# An antibody Fv against an MCpol domain

The target is an MCpol domain-containing protein from Bacteroidota, possibly one domain of a longer chain: MKYQFAFFDGDNVGNTLEILLLDNNVRQAQNLSENINRAIIEIKEKLQNKGDIIIAGGDDILVRLKNDDDLVKILEDIRQIFANTTGLTISCGVGKDIQTAIYQLSIAKLYGKNQIKFSK

The starting binder is an antibody Fv: VH: QVQLVESGGGVVQPGRSLRLSCAASGFTLDDYEMHWVRQAPGKGLEWVAVIYDNGEYDYYADSVKGRFTISRDNSKNTLYLQMNSLRAEDTAVYYCARLIKEPGSGPDAFDIWGQGTMVTVSS VL: DIQMTQSPSTLSASVGDRVTITCRASQSVINALAWYQQKPGKAPKLLIYKASTLQSGVPLRFSGSGSGTEFTLTISSLQPDDFATYYCQQRATFLTFGQGTKVEIK

The predicted pose of the binder on its target:
Amino acid sequence: MKYQFAFFDGDNVGNTLEILLLDNNVRQAQNLSENINRAIIEIKEKLQNKGDIIIAGGDDILVRLKNDDDLVKILEDIRQIFANTTGLTISCGVGKDIQTAIYQLSIAKLYGKNQIKFSK
Amino acid sequence: QVQLVESGGGVVQPGRSLRLSCAASGFTLDDYEMHWVRQAPGKGLEWVAVIYDNGEYDYYADSVKGRFTISRDNSKNTLYLQMNSLRAEDTAVYYCARLIKEPGSGPDAFDIWGQGTMVTVSS
Amino acid sequence: DIQMTQSPSTLSASVGDRVTITCRASQSVINALAWYQQKPGKAPKLLIYKASTLQSGVPLRFSGSGSGTEFTLTISSLQPDDFATYYCQQRATFLTFGQGTKVEIK
Repeated sequence: MKYQFAFFDGDNVGNTLEILLLDNNVRQAQNLSENINRAIIEIKEKLQNKGDIIIAGGDDILVRLKNDDDLVKILEDIRQIFANTTGLTISCGVGKDIQTAIYQLSIAKLYGKNQIKFSK
Repeated sequence: QVQLVESGGGVVQPGRSLRLSCAASGFTLDDYEMHWVRQAPGKGLEWVAVIYDNGEYDYYADSVKGRFTISRDNSKNTLYLQMNSLRAEDTAVYYCARLIKEPGSGPDAFDIWGQGTMVTVSS
Repeated sequence: DIQMTQSPSTLSASVGDRVTITCRASQSVINALAWYQQKPGKAPKLLIYKASTLQSGVPLRFSGSGSGTEFTLTISSLQPDDFATYYCQQRATFLTFGQGTKVEIK
């Protein structure tokens, strides 16, 4: 049975929170933090029976998924859940091991975020 | 001198198959996310399929899932769309399109399109 | 699926006019939005991506604005080369296009 690792990282989350706090916009910072938590909960529910969640904290998700016909759909659904719930995008790197997933995530960030990069 | 050129369109009966080709020049197909987009006569644009860069993953619009297969041949720098079980509603001009890939460009736009090839499915 | 609705469907204008085309998404696409120009018998041409970034080689009279669910393509002073059909496209989840806006000579 073949698996792929998918590593998601929220785009501009730290910077957005920092700007809100520097502007004394504490309520909006609280709302964003709560919305990120809700997004992570919703994503965990989406991943039920789809794979093994390794990390799900802050704005990061690392999951091991079956490499089947549903893989791309699941990854794109996660991007949509995060965006709709938080108003921020999320990037993803995919590979057959964690190191490769991390590398592909960095590539997704370099090419403008809000995307999935796959490894061979 | 970056270019995409589609071929393989034609007139076929419902239930038959066609294979479209999209020859790329001036860039390496394997480095880019590539798509097929179609346009029925007098209608708007409809996304059909994607093959992601590095070529391992693809995805399809619901309307073609299970009937169409996107693929590429790196030795020929050519993208393909295998269209099986064709229906009248598949009648369209088919474009291949390259996703923009520049530092910071994001994932949302096709910067290079072919001129299209016409597929007509009629009894 | 995210539905993209353009308005107007058809627009009559004269050379020199300021033209505004709108695109509304059924749910937020943040800034994952592109605009294309298409002339009869030709492939679409990219004008704008990421809602407001002008593609290289596109005249400065074209501009894009908006975020979330509402987006605008503006042509500040319409030229003869600009009579065409314009499409918006989202990439927040897969891809969908607006139905198009035809800009015709008055």

The site includes a helical stretch from L71 to N84, the loop G87 to T89, and the segment from L110 to K120. The heavy chain meets V72, E76 and the L110 to K120 segment, while the light chain lies along E76, Q80, N84 and the loop. Binder residues carry the prefix H: or L:, and target residues carry none. Numbering runs sequentially along each chain and follows no antibody scheme. Every structure and every effect on binding described here comes from computation, not experiment.

## Round 1: H:Y57F + H:K101Y

In CDR-H2, H:Y57 hydrogen-bonds to Q4 and N67 and rests against L71, V72 and F118. In CDR-H3, H:K101 leans on Y111, near the like charge of K117. For this variant, predicted binding deteriorates, and the start remains the running best.

Both new rings keep the packing, but phenylalanine cannot make the hydrogen bonds to Q4 and N67. The missing hydroxyl is a plausible cause, though the swaps are not tested separately.

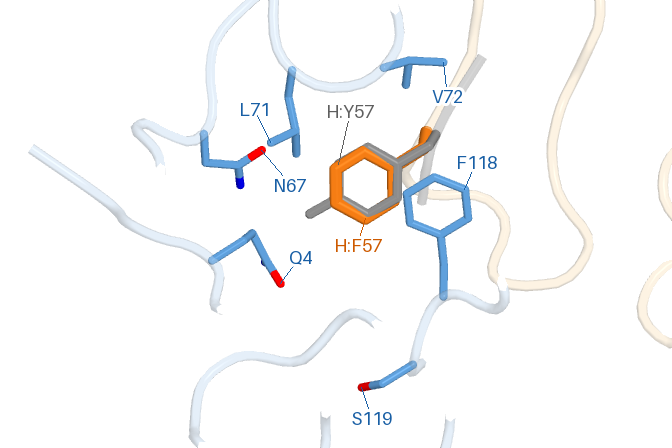
H:Y57F beside Q4, N67, L71, V72 and F118, with the old side chain gray, the new one orange and target residues blue. Only one of the repeated predictions is pictured each time, with dashes for its possible hydrogen bonds; the text goes by what most predictions agree on, which may be fewer bonds.

## Round 2: L:A92V

L:A92, in CDR-L3, only grazes R79. With valine there, the binder is predicted to bind more readily and becomes the running best.

The backbone of L:V92 hydrogen-bonds to R79, and that of L:R91 to N114, although L:T93 loses its bond to Q80. Since the new bonds use the main chain, the branched side chain may help by holding the loop in a suitable shape.

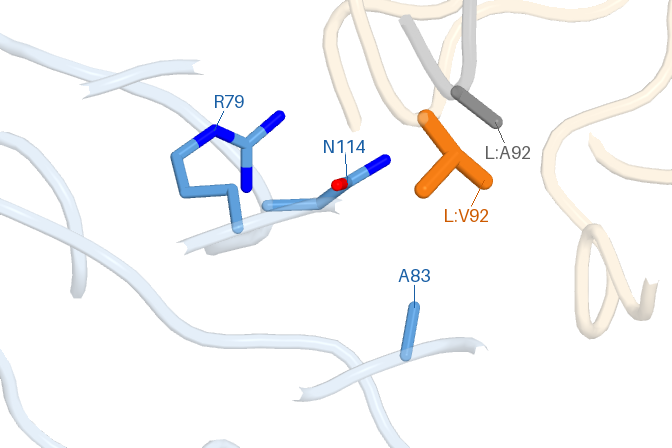
L:A92V with R79, A83 and N114.

## Round 3: L:Q27L + L:R91H

L:Q27, in CDR-L1, hydrogen-bonds to Q80 and touches N84. L:R91 sits near the like charge of R79 and bonds to N114 through both backbone and side chain. Relative to the running best, computed affinity is sharply lowered, and the pair is discarded.

Leucine still touches N84 but cannot bond to Q80, while histidine keeps only the backbone bond to N114. Losing these polar links apparently outweighs any relief of repulsion from R79.

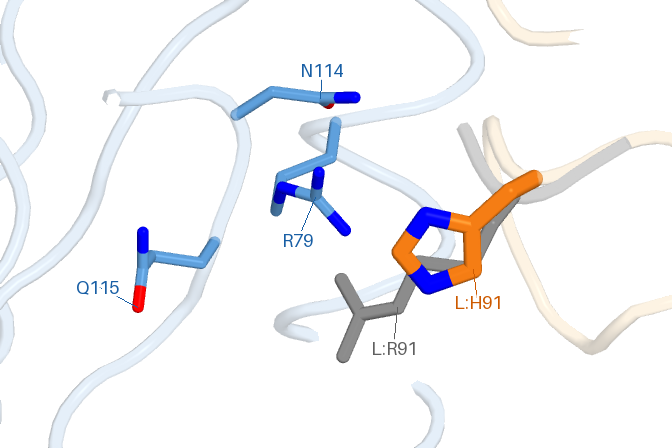
L:R91H with R79, N114 and Q115.

## Round 4: L:I30M + L:R91H

L:I30, in CDR-L1, nestles against A83, G87, L88 and T89, and L:R91 has its bonds to N114. This variant's affinity is estimated to be far lower than that of the running best, so neither swap is kept.

Methionine reaches only L88, suggesting that a long, flexible chain fits this loop poorly. Histidine again retains just the backbone bond. Its presence in two large setbacks makes it suspect, without isolating its effect.

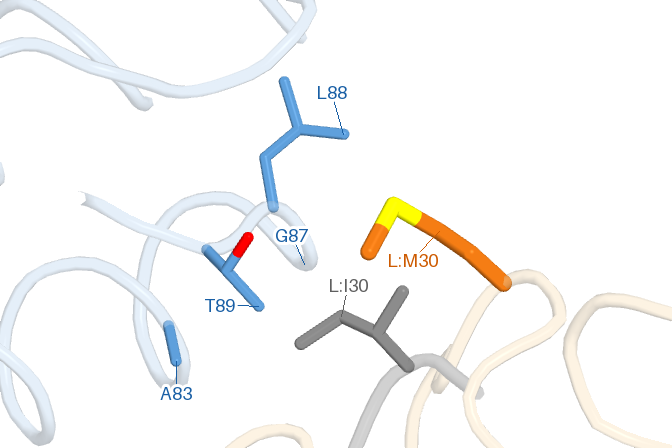
L:I30M with A83, G87, L88 and T89.

## Round 5: H:Y52E + H:P107I

H:Y52, in CDR-H2, lies against V72 and F118 and hydrogen-bonds to E76. H:P107, in CDR-H3, touches Q115. Given these swaps, modelled binding drops steeply, and the running best stands.

The variant cannot be placed reliably on the target, so its contacts are unknown. In the earlier pose, glutamate would remove a ring from a hydrophobic patch and bring negative charge toward E76. Losing proline could also loosen CDR-H3.

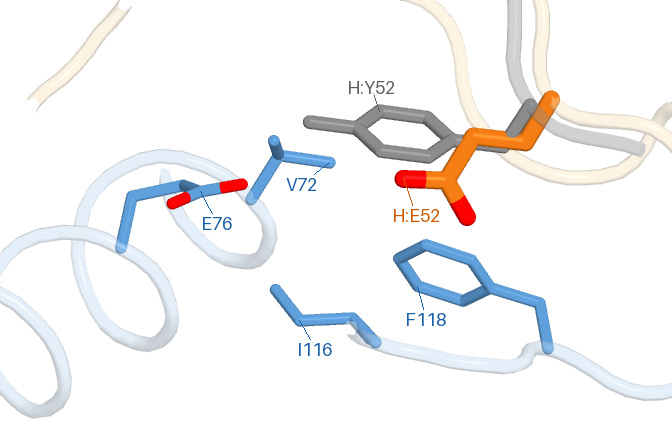
H:Y52E, laid onto the earlier design's pose, with V72, E76, I116 and F118.

## Round 6: L:V92T + L:F94Y

L:V92 bonds to R79 through its backbone, and its CDR-L3 neighbor L:F94 rests on E76. With a hydroxyl introduced at each position, binding probably weakens, and the pair is set aside.

Threonine preserves the bond to R79, but tyrosine finds no lasting contact, and the L:R91 backbone bond to N114 disappears. The displaced ring is the more visible loss, though either swap could have shifted the loop.

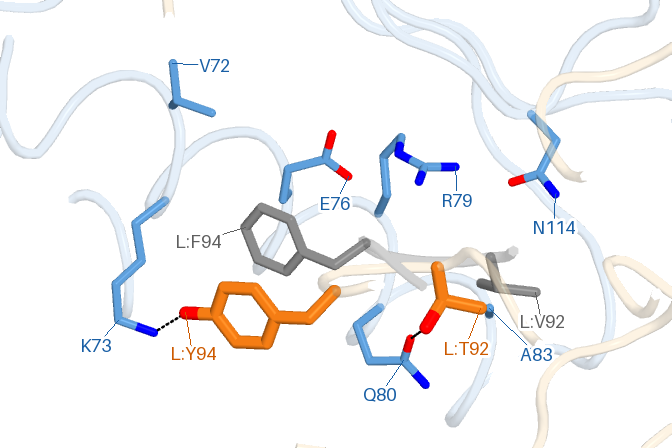
L:V92T + L:F94Y with V72, K73, E76, R79, Q80 and N114.

## Round 7: L:I30V

L:I30 contacts A83 and the G87 to T89 loop. With this side chain shortened by one carbon, the binder is expected to bind more readily, and it takes over as the running best.

Valine gives up A83 but holds the loop. L:I2 now touches Q80, L:Q27 bonds to the Q80 backbone and L:F94 reaches V72, while L:R91 loses its side-chain bond to N114. The smaller branched residue may let the light chain settle closer to the helix.

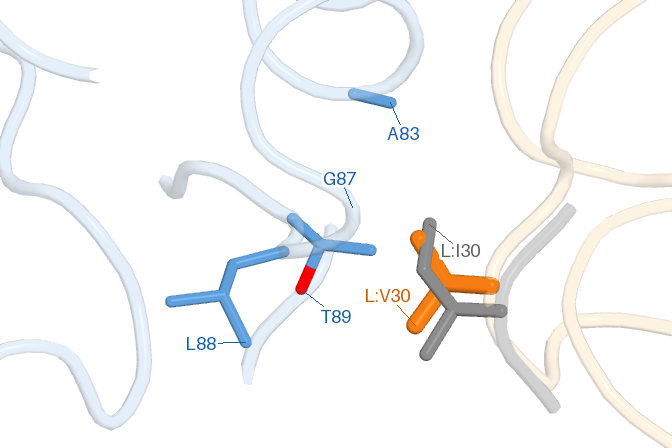
L:I30V with A83, G87, L88 and T89.

## Round 8: H:K101Q

H:K101 touches Y111 and carries its positive charge close to K117. With glutamine in its place, predicted affinity is neither appreciably raised nor lowered, and lysine stays.

Glutamine keeps the contact with Y111 and removes the pairing of like charges. That repulsion seems to cost little, perhaps because flexible lysines can turn toward water.

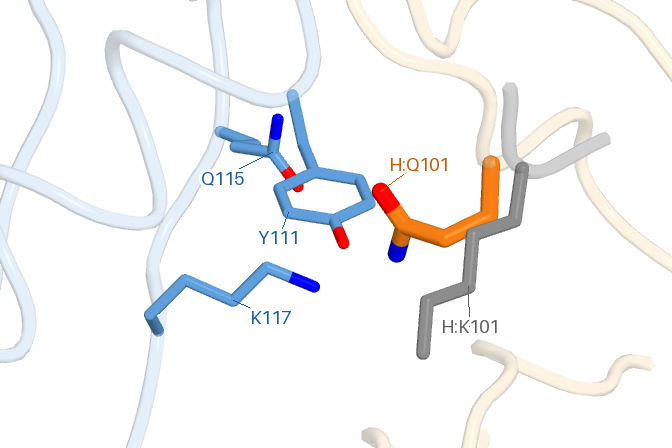
H:K101Q with Y111, Q115 and K117.

## Round 9: L:S28A + L:R91Y

L:S28, in CDR-L1, only brushes A83, N84 and G87. L:R91, near R79, bonds to N114 through its backbone. The variant's affinity is estimated to fall far below that of the running best, and it goes no further.

L:A28 gains backbone bonds to Q80 and N84, but L:Y91 makes no persistent contact. Across the interface, H:K101 and H:P103 both leave Y111. A bulky ring at L:91 may disturb the seating of both chains, although alanine could contribute.

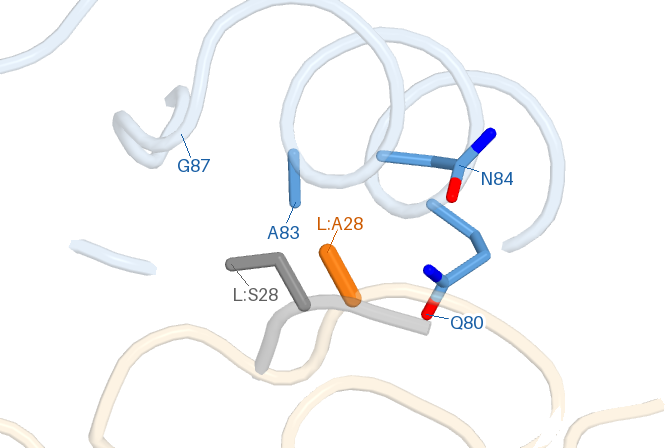
L:S28A with Q80, A83, N84 and G87.

## Round 10: L:F94M

L:F94 now spans V72, K73 and E76. Given methionine, computed binding drops heavily, so phenylalanine is retained.

Methionine makes only glancing contact with E76. The L:I2 contact with Q80 and the L:Q27 bond to its backbone also vanish. Hydrophobicity alone appears insufficient here: a flat, rigid ring probably covers this face of the helix better than a flexible chain.

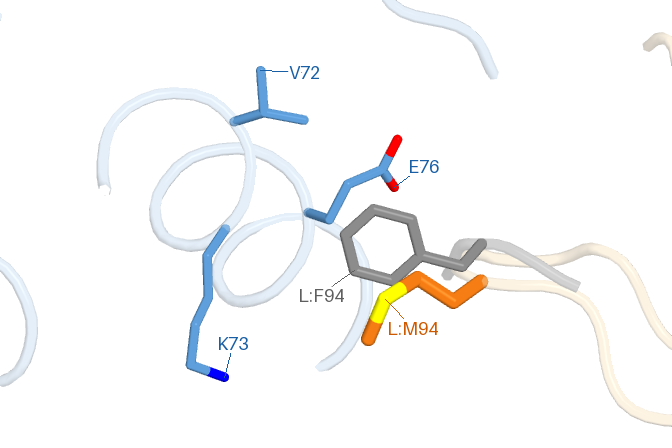
L:F94M with V72, K73 and E76.

## Round 11: L:F94Q

Here the same ring, lying across V72, K73 and E76, is exchanged for a polar amide. Predicted binding deteriorates greatly, leaving the running best unchanged.

Glutamine engages nothing consistently, and L:I2 and L:Q27 again lose contacts at Q80. Although K73 and E76 are charged, their methylene groups join V72 in offering a nonpolar surface. Together with the methionine and tyrosine variants, this suggests a preference for an unsubstituted ring.

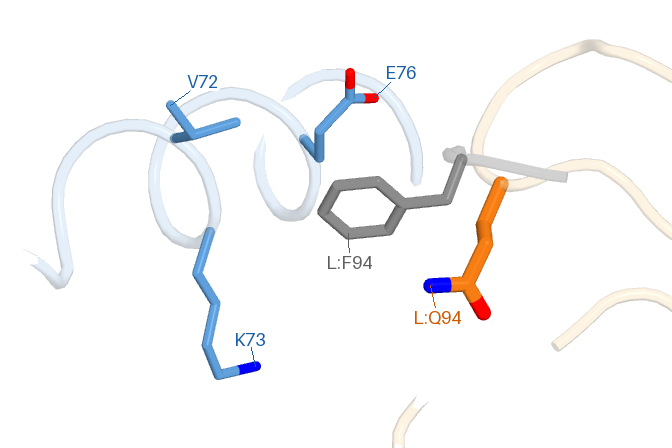
L:F94Q with V72, K73 and E76.

## Round 12: L:R91D + L:V92L

L:R91 lies near R79 and bonds through its backbone to N114, while the L:V92 backbone bonds to R79. With both swapped, the binder is predicted to bind much less readily, and the pair is rejected.

No dependable model of the complex emerges, so contacts cannot explain the result. Aspartate might seem a natural partner for R79, but it is much shorter than arginine, and leucine lacks valine's branching next to the backbone. Either could reshape the loop.

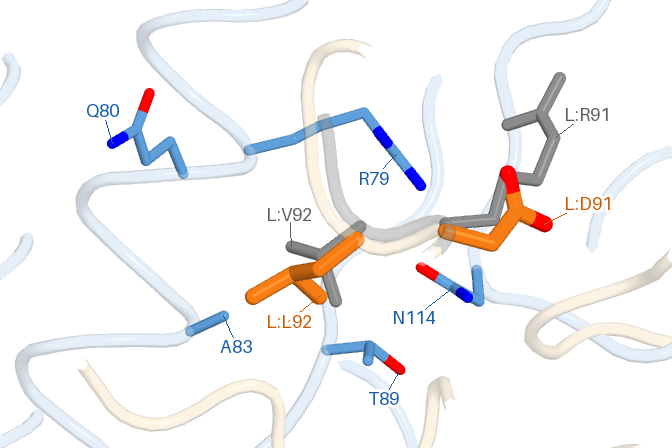
L:R91D + L:V92L, laid onto the earlier design's pose, with R79, Q80, A83, T89 and N114.

## Round 13: H:N54I

H:N54, in CDR-H2, touches F118 and K120 and hydrogen-bonds to the S119 backbone. With isoleucine, modelled affinity is about level with the running best, which keeps its asparagine.

Isoleucine retains only the contact with K120. The bond to S119 therefore looks dispensable, perhaps because water can replace it near the end of the target chain.

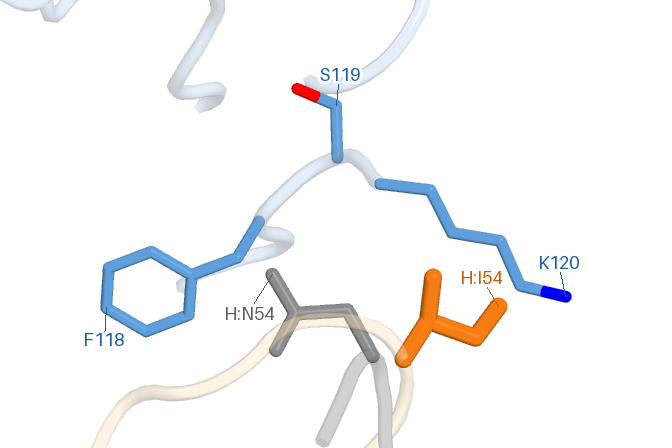
H:N54I with F118, S119 and K120.

## Round 14: H:G55S + L:T93S

H:G55, in CDR-H2, has no regular partner on the target, and L:T93, in CDR-L3, rests against Q80. The double serine variant's affinity is estimated to be higher, making it the running best.

H:S55 touches F118. L:S93 keeps the Q80 contact and hydrogen-bonds to both Q80 and the E76 backbone, while L:F94 adds a backbone bond to E76. Shedding threonine's methyl may let CDR-L3 approach the helix more closely, but both serines gain contacts and the credit cannot be divided.

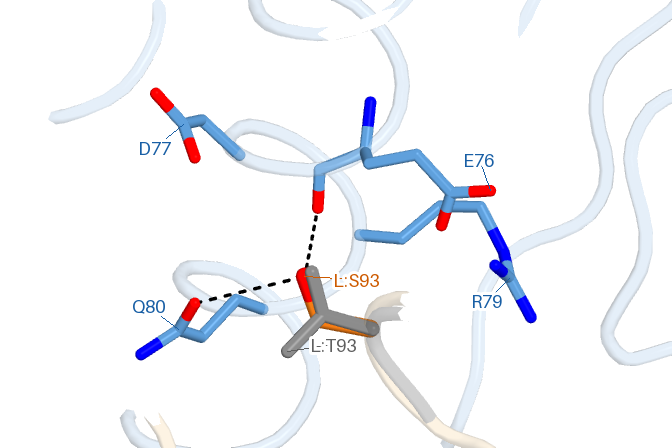
L:T93S with E76, D77, R79 and Q80.

## Round 15: L:S93N

L:S93 sits against Q80, bonding to it and to the E76 backbone. Given asparagine, expected binding stays roughly level, and serine is kept.

Asparagine preserves those bonds, adds one to D77 and also leans on E76. The extra contacts bring no clear predicted gain, possibly because stripping water from the amide and D77 offsets them.

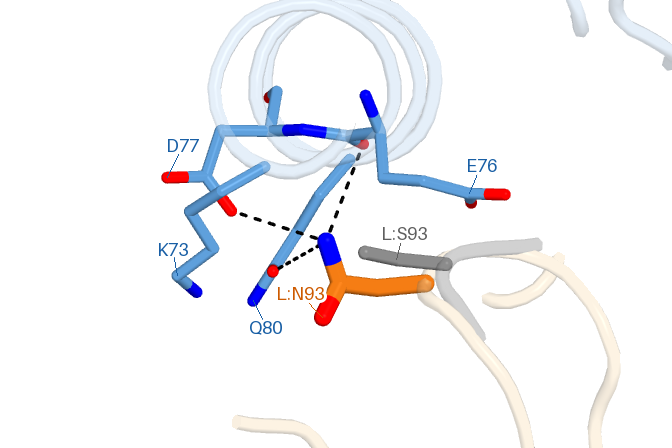
L:S93N with K73, E76, D77 and Q80.

## Round 16: H:P107R

H:P107 contacts Q115 from CDR-H3. For the arginine variant, binding probably persists essentially unchanged, so proline stays.

Arginine keeps the contact and hydrogen-bonds to Q115. It also brings positive charge near K117, as H:K101 moves away from that residue. The position appears tolerant, which suggests, without proving, that H:Y52E was the greater problem in round 5.

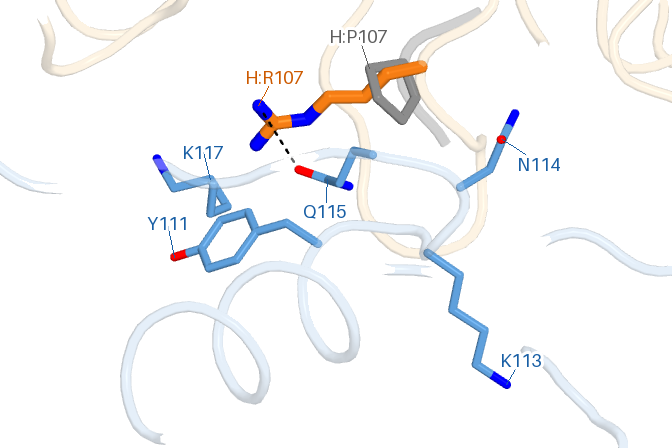
H:P107R with Y111, K113, N114, Q115 and K117.

## What the target wants

The best design overall comes from round 14 and carries L:A92V + L:I30V + H:G55S + L:T93S. It is predicted to bind far better than the start, with a confidently modelled interface.

Its sequence is: VH: QVQLVESGGGVVQPGRSLRLSCAASGFTLDDYEMHWVRQAPGKGLEWVAVIYDNSEYDYYADSVKGRFTISRDNSKNTLYLQMNSLRAEDTAVYYCARLIKEPGSGPDAFDIWGQGTMVTVSS VL: DIQMTQSPSTLSASVGDRVTITCRASQSVVNALAWYQQKPGKAPKLLIYKASTLQSGVPLRFSGSGSGTEFTLTISSLQPDDFATYYCQQRVSFLTFGQGTKVEIK

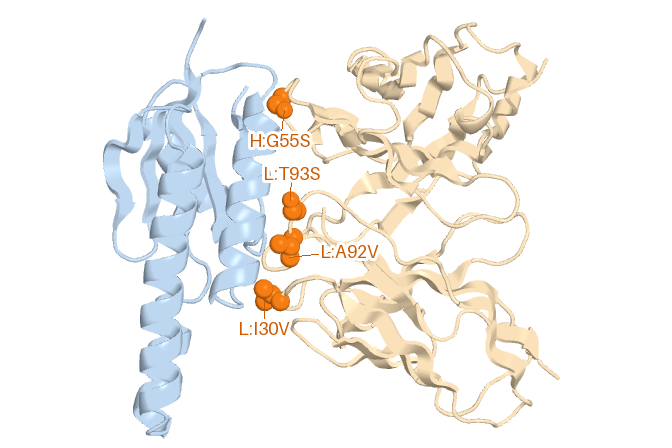
The whole final complex, with the target pale blue, the binder pale orange and side chains that differ from the start as orange spheres.

Along the helix and adjoining loop, the predictions favor compact light-chain residues around one aromatic anchor. That anchor is phenylalanine at L:94, covering V72, K73 and E76. Valine suits L:30, against G87 to T89, and L:92, whose backbone bonds to R79. A small polar residue, serine or asparagine, suits L:93 beside E76 and Q80.

The predictions also favor keeping glutamine at L:27, which bonds to Q80, and arginine at L:91, which forms a salt bridge with E76 in the final model despite the nearby R79. On the heavy chain, H:Y52 and H:Y57 cover V72 and F118 while offering hydroxyls to polar neighbors. These four positions were changed only in paired swaps, so the evidence is less direct. H:S55 adds contact with F118, and the salt bridges from H:D30 to K120 and H:D53 to K117 persist untested. H:54, H:101 and H:107 each accept a quite different residue.

The changes the predictions disfavor are replacing the L:94 ring with a flexible chain and, less certainly, replacing L:R91, lengthening L:30 or putting an acid at H:52. Neither an extra hydrogen bond nor the removal of a like charge is enough in itself to raise predicted affinity.